An exposed phenylalanine on a helix is the most distinctive feature of this site, which lies on an RNase III domain-containing protein from Bacteria. Enzymes of the RNase III family cut double-stranded RNA. The binder is an 84-residue minibinder, and its starting design sets several greasy side chains around that phenylalanine.

Target sequence: MQTEAEVRDLAWVGDAVLGLYAREYILTHPLPGQFSRHELYEQMTSNQFLSGLGEPTRMEAQIGQVYRAEGLQAAFAHIEQQILPLFQKQVQKGMRANRGKK

Starting design: SEESLLSDREFEEFLERFKRMAQAEDPDLNKIFAFLQEHFFEMSEKQRRALRRMIARDLSPEQAKDFLKFIRFLEYMEAYFAAQ

The phenylalanine is the target's F87. The binder's F41, on helix 2, and its L74, M77 and F81, on helix 4, all rest against it. Further along helix 4, the binder's F70 and F73 meet the target's Q48 and F49, and F73 also reaches L40, Q43 and M44. At another edge, the binder's E42 forms a salt bridge with the target's K93. Every structure and every outcome below comes from a prediction model; nobody has measured binding, so whether any of these designs binds is unknown. The template is the best design so far, and each trial is compared with it.

**Trial 1: F41→L and F70→G**

With F41→L and F70→G made together, predicted affinity falls, and the template stays as it is. In the template, F41 (helix 2) lies against the target's F87, Q90 and V91, while F70 (helix 4) covers Q48 and F49. The model cannot place the variant reliably, so its new contacts can't be read. Both substitutions remove an aromatic ring, and glycine has no side chain at all, which probably weakens the greasy contact. The trial doesn't show which loss matters more.

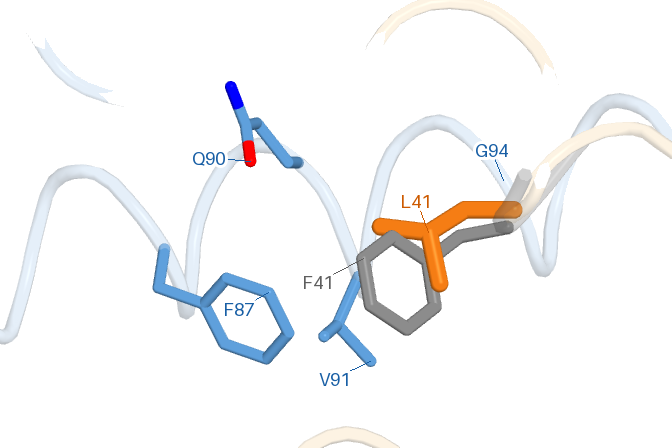
Close-up of F41→L, with the old side chain in gray, the new one in orange and the target's F87, Q90, V91 and G94 in blue. Dashes in these pictures mark polar contacts in a single prediction; the text goes by what most predictions agree on, which may be fewer bonds.

**Trial 2: E42→K and M77→A**

The pair E42→K and M77→A is predicted to be neutral, and the template is kept. On helix 2, E42 pairs with the target's K93; lysine there carries the same charge as K93, and the modelled contact shrinks to a light touch on G94 and N98. On helix 4, A77 still reaches F87 despite being smaller than methionine. Elsewhere, the binder's E3 gains a salt bridge with the target's R96, which may offset the lost one.

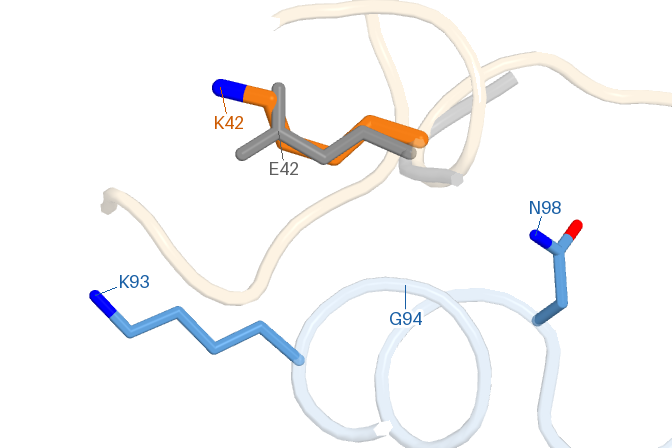
Close-up of E42→K near the target's K93, G94 and N98.

**Trial 3: E3→N and R72→S**

E3→N and R72→S are made together, and the variant ranks better, so both are carried into the template. Position 3 is in the binder's first loop and only grazes the target, near A97 before and near G94 and M95 after. R72, on helix 4, lies over the target's Q34 and F35; S72 keeps F35 alone, and the neighboring F73 now reaches F35 too. The binder's K69 also gains a salt bridge with the target's E39. A small side chain may suit F35 better than a long charged one, but this trial can't separate the two substitutions.

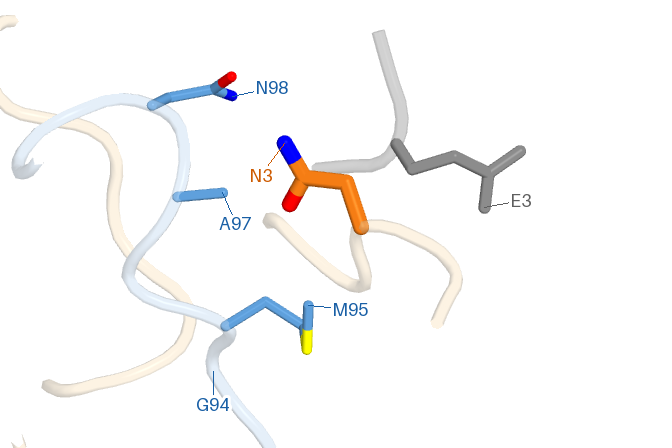
Close-up of E3→N near the target's G94, M95, A97 and N98.

**Trial 4: E45→I and F70→K**

E45→I joins F70→K, and computed binding goes down sharply; the template is unchanged. E45, on helix 3, lightly touches the target's R99, and isoleucine has no lasting contact there. At position 70, the ring over Q48 and F49 gives way to a lysine that hydrogen-bonds to Q43. That bond probably doesn't repay the loss of an aromatic side chain beside F49, though the E45 substitution may share the blame.

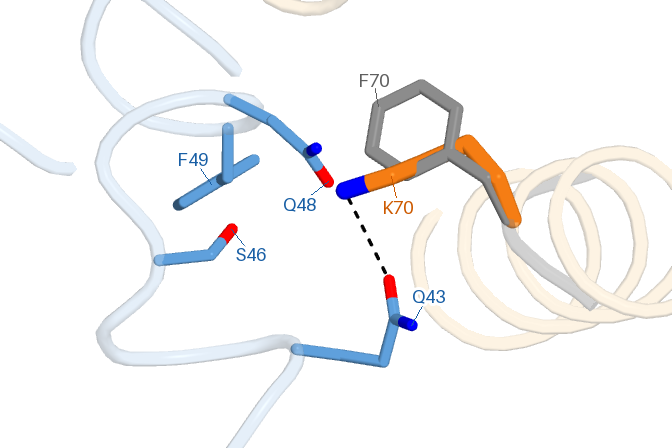
Close-up of F70→K near the target's Q43, S46, Q48 and F49.

**Trial 5: R53→E**

R53→E, tried alone, ranks about level with the template, which is kept. Position 53 is on helix 3 and has no lasting contact with the target before or after, so even a full reversal of charge has little to act on. In the new model, the binder's E78 loses its salt bridge with the target's R99, while the binder's R48 no longer sits near that same positive residue. Those two changes may roughly cancel.

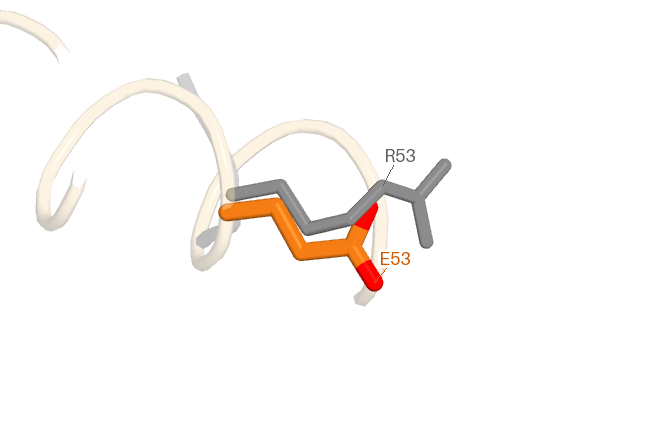
Close-up of R53→E, with no target residue close enough to be drawn.

**Trial 6: S72→V and A79→W**

For S72→V combined with A79→W, no real change in affinity is expected, and neither is carried forward. On helix 4, S72 touches the target's F35, and V72 touches both Q34 and F35. Position 79 has no steady contact with the target, either as alanine or as the much larger tryptophan. The small gain in contact at position 72 doesn't turn into a better ranking, which suggests that either small side chain is tolerated beside F35.

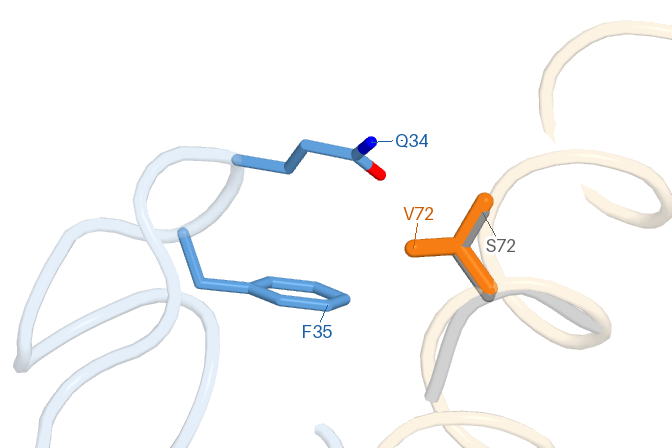
Close-up of S72→V near the target's Q34 and F35.

**Trial 7: N30→R and E78→D**

N30→R and E78→D together are predicted to be deleterious, and the template stands. N30, on helix 2, lightly touches the target's N47, Q48 and S51; R30 rests on N47 alone. On helix 4, E78 forms salt bridges with the target's R96 and R99, whereas D78 lies against V91 instead. Aspartate has the same charge on a shorter side chain, so lost reach is a plausible reason, but the arginine could be just as much at fault.

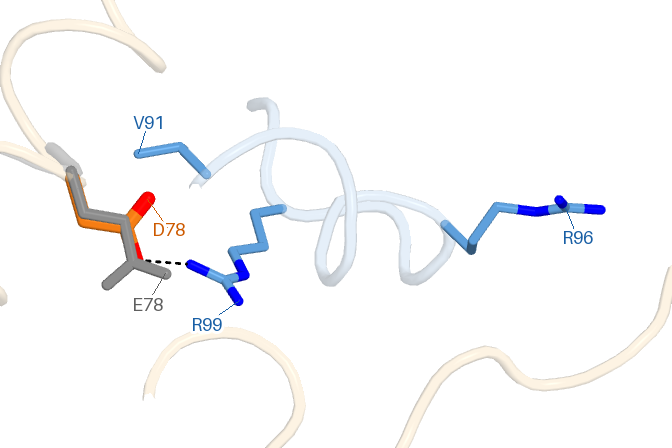
Close-up of E78→D near the target's V91, R96 and R99.

**Trial 8: S60→P**

S60→P on its own leaves predicted affinity about where it was, and the template is retained. This residue is in a binder loop, away from the target, and neither serine nor proline makes a steady contact. As in the R53 trial, the binder's E78 loses its bridge to the target's R99 and R48 moves out of R99's neighborhood. The substitution offers the target nothing new, in keeping with the flat result.

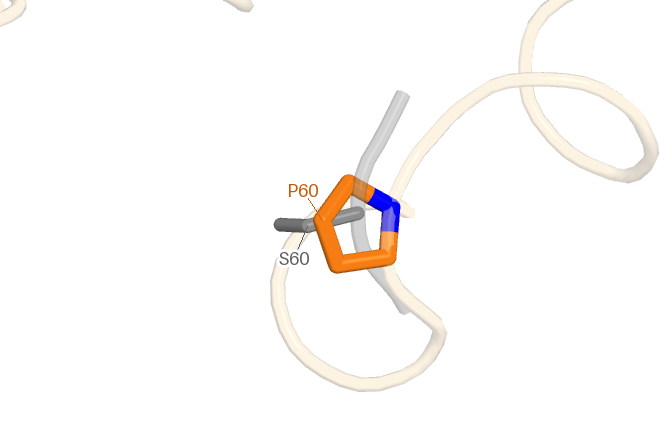
Close-up of S60→P, with no target residue close enough to be drawn.

**Trial 9: Y80→Q**

Y80→Q is the only substitution here, and it is predicted to be beneficial; Q80 joins the template. Near the end of helix 4, Y80 lies against the target's Y25 and H29. Q80 keeps Y25 but gives up H29, and the binder's E78 loses its salt bridge with R99. The contacts therefore shrink while the ranking improves, so they don't explain the gain. One guess is that a polar, ring-free side chain is simply more at ease beside the hydroxyl-bearing Y25.

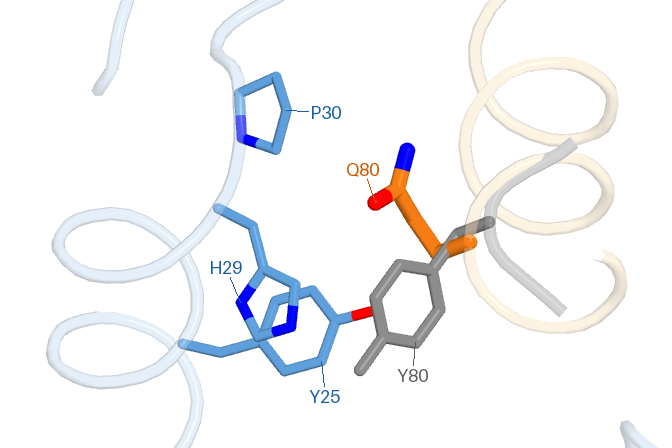
Close-up of Y80→Q near the target's Y25, H29 and P30.

**Trial 10: N3→E**

N3→E restores the starting residue in the first loop, and it ranks about the same as the template, which keeps N3. The asparagine rests on the target's K101, while the glutamate only brushes N98. Neither side chain seems to hold much of the interface. This also hints that R72→S did more than E3→N in their joint trial, though the template has changed since then.

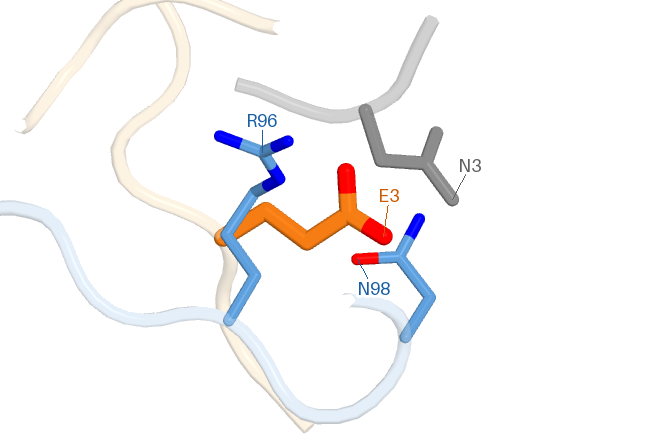
Close-up of N3→E near the target's R96 and N98, with the old binder laid onto the new pose.

**Trial 11: F41→K and E78→D**

When F41→K is paired with E78→D, the binder is expected to be hurt badly, and the template doesn't change. On helix 2, F41 covers the target's F87, Q90 and V91. K41 still touches F87 and V91 and hydrogen-bonds to the backbone of F87, but it puts a positive charge where a greasy ring had been. That is a likely cost. The whole pose also shifts, and the binder's A82 loses the target's M95. D78 rests on F87, so the shorter acid is not out of contact.

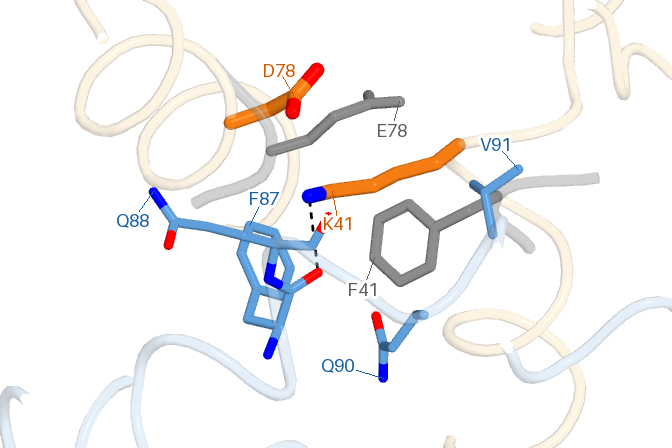
Close-up of F41→K and E78→D near the target's F87, Q88, Q90 and V91.

**Trial 12: A34→F and E78→H**

A34→F and E78→H enter together, and the variant ranks far worse; the template remains. A34, on helix 2, lightly touches the target's S51 and G52. The much larger F34 reaches only S51, and the nearby Q37 loses its contact with the target's F49. H78 does lie against V91, but that doesn't rescue the design. Bulk at position 34 probably disturbs a close fit, although the substitution at 78 can't be cleared.

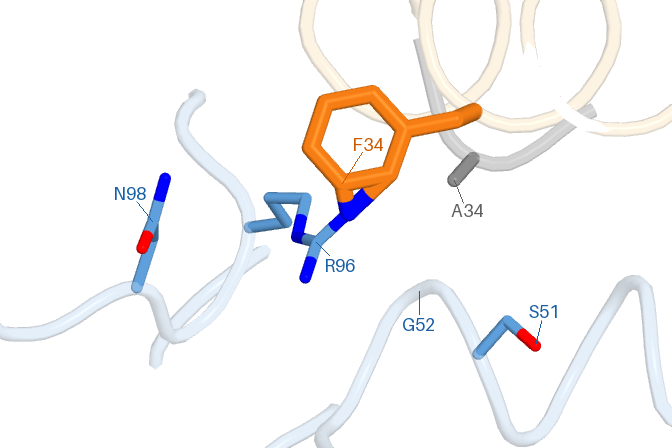
Close-up of A34→F near the target's S51, G52, R96 and N98.

**Trial 13: F73→I and A82→R**

Predicted affinity drops steeply for the combination of F73→I and A82→R, so the template holds. Both positions are on helix 4. F73 is in contact with the target's F35, L40, Q43, M44 and F49, and A82 with M95. The model finds no dependable placement for the variant, so the fate of these contacts is unclear. Isoleucine is greasy but lacks a ring, and arginine brings charge to a methionine; either could contribute.

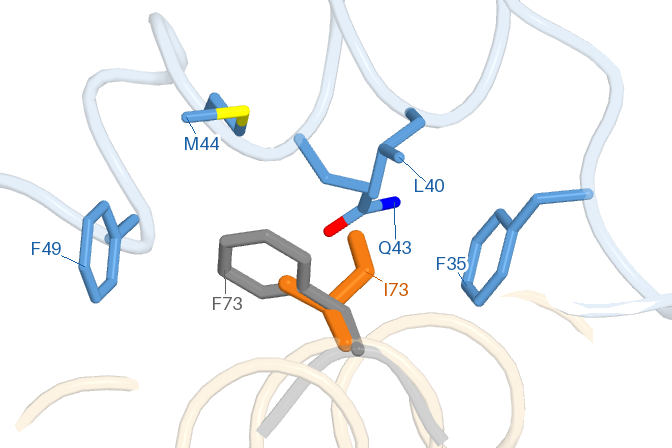
Close-up of F73→I near the target's F35, L40, Q43, M44 and F49, with the variant laid onto the earlier design's pose.

**Trial 14: N30→R and K69→F**

N30→R returns, this time with K69→F, and computed binding falls by a wide margin; neither is kept. N30 lightly touches the target's Q48 and S51. K69, on helix 4, rests on F35 and forms a salt bridge with E39. Phenylalanine carries no charge, so it can't replace that bridge, which may be part of the loss. Again the variant has no trustworthy pose, and the share of each substitution stays open.

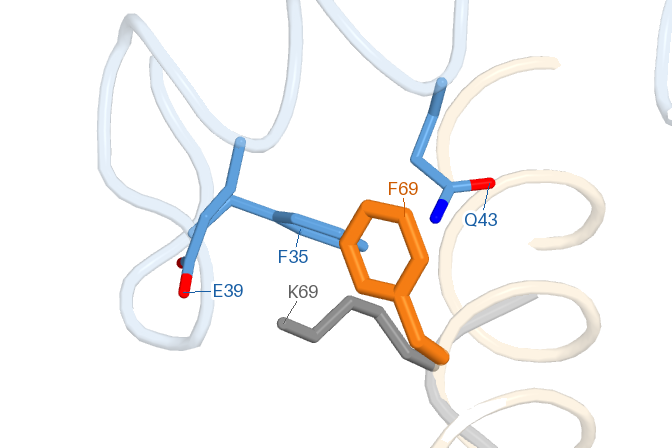
Close-up of K69→F near the target's F35, E39 and Q43, with the variant laid onto the earlier design's pose.

**Trial 15: F70→E and Q80→W**

F70→E with Q80→W is predicted to be strongly deleterious, and the template is left alone. F70 covers the target's Q48 and F49, and Q80 lies on Y25. The model settles on no clear position for the variant. A charged glutamate is a poor match for F49, as lysine seemed to be in the earlier trial at position 70. Tryptophan brings a large ring back to position 80, but its own effect can't be judged here.

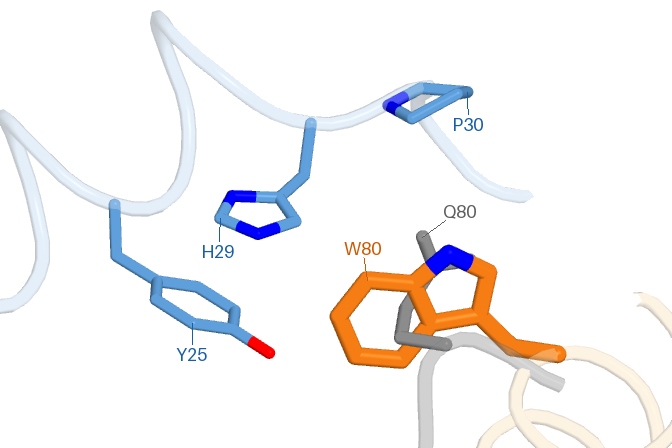
Close-up of Q80→W near the target's Y25, H29 and P30.

**Trial 16: A50→E**

A50→E, a single substitution on helix 3, is predicted to be neutral, and A50 stays in the template. Neither the alanine nor the glutamate has a steady contact with the target. Adding a charge here changes the binder's surface, not the modelled interface.

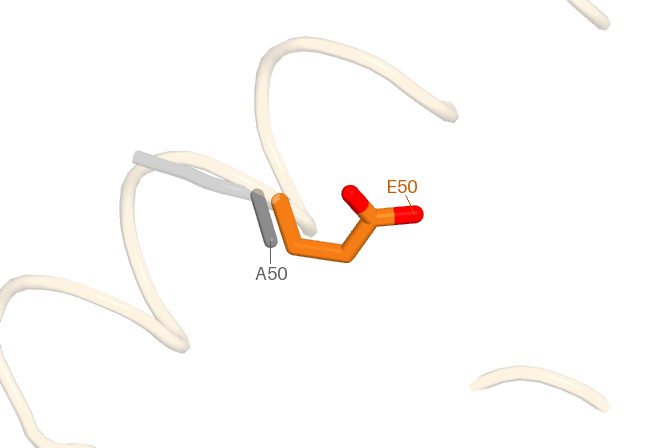
Close-up of A50→E, with no target residue close enough to be drawn.

**Trial 17: F33→H and A82→L**

F33→H and A82→L are made as a pair, and predicted affinity rises; both enter the template. On helix 2, H33 keeps the contact F33 had with the target's Q48. On helix 4, A82 touches only M95, while the larger L82 reaches V91 as well. More greasy surface against V91 and M95 is a plausible source of the gain, but the histidine may also help.

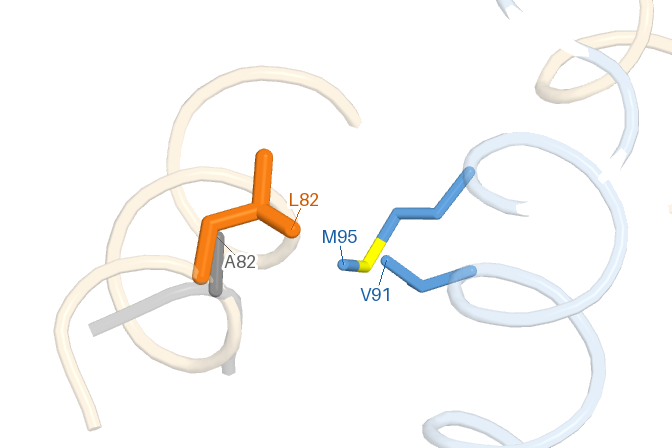
Close-up of A82→L near the target's V91 and M95.

**Trial 18: A34→P and E78→D**

A34→P and E78→D together rank worse, and the template stays put. P34 lies more firmly on the target's S51 than A34 does, and the binder's L74 gains F49. D78 touches F87 and V91 as lightly as E78 did. The contacts, then, don't account for the drop. Proline is a poor fit within a helix, which may be the cost.

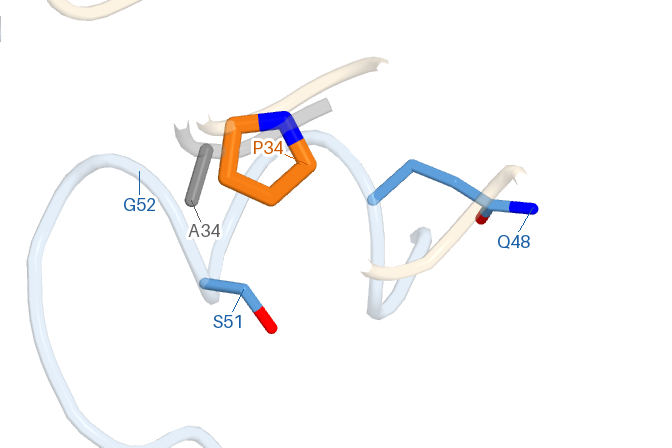
Close-up of A34→P near the target's Q48, S51 and G52.

**The final design**

The best design is the template after F33→H and A82→L. It also carries E3→N, R72→S and Y80→Q, and it is predicted to rank far better than the starting design.

Final design: SENSLLSDREFEEFLERFKRMAQAEDPDLNKIHAFLQEHFFEMSEKQRRALRRMIARDLSPEQAKDFLKFISFLEYMEAQFLAQ

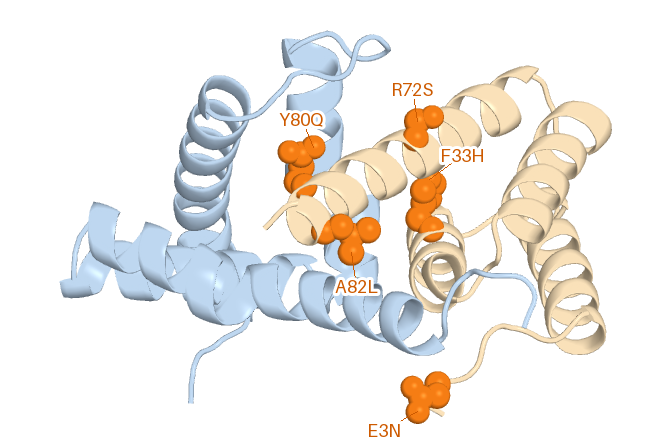
The whole final complex, with the target in pale blue, the binder in pale orange and the side chains that differ from the start as orange spheres.

**What this target wants from a binder**

The predictions favor a greasy, largely aromatic core. Position 41 faces the target's F87, Q90 and V91, position 70 faces Q48 and F49, and position 73 spans F35 to F49. Phenylalanine is the best choice tried at each. Every replacement there ranks worse, though always alongside another substitution. Position 82 seems to want a greasy side chain such as leucine against V91 and M95, and arginine looks risky.

Around that core, smaller or polar side chains do well. Serine or valine suits position 72 beside F35, and glutamine beats tyrosine at position 80, the clearest single result. Histidine is acceptable at position 33 by Q48. Position 34 is best kept as alanine, since both phenylalanine and proline appear in losing pairs.

Charge is worth matching at the edges: K69 with the target's E39, and E42 with K93. The second bridge looks replaceable, because its loss came with no predicted penalty. Arginine at position 30 and changes to E78 are best avoided, but no trial isolates either. Positions 50, 53 and 60 lie off the interface, and the changes tried there do little for predicted binding.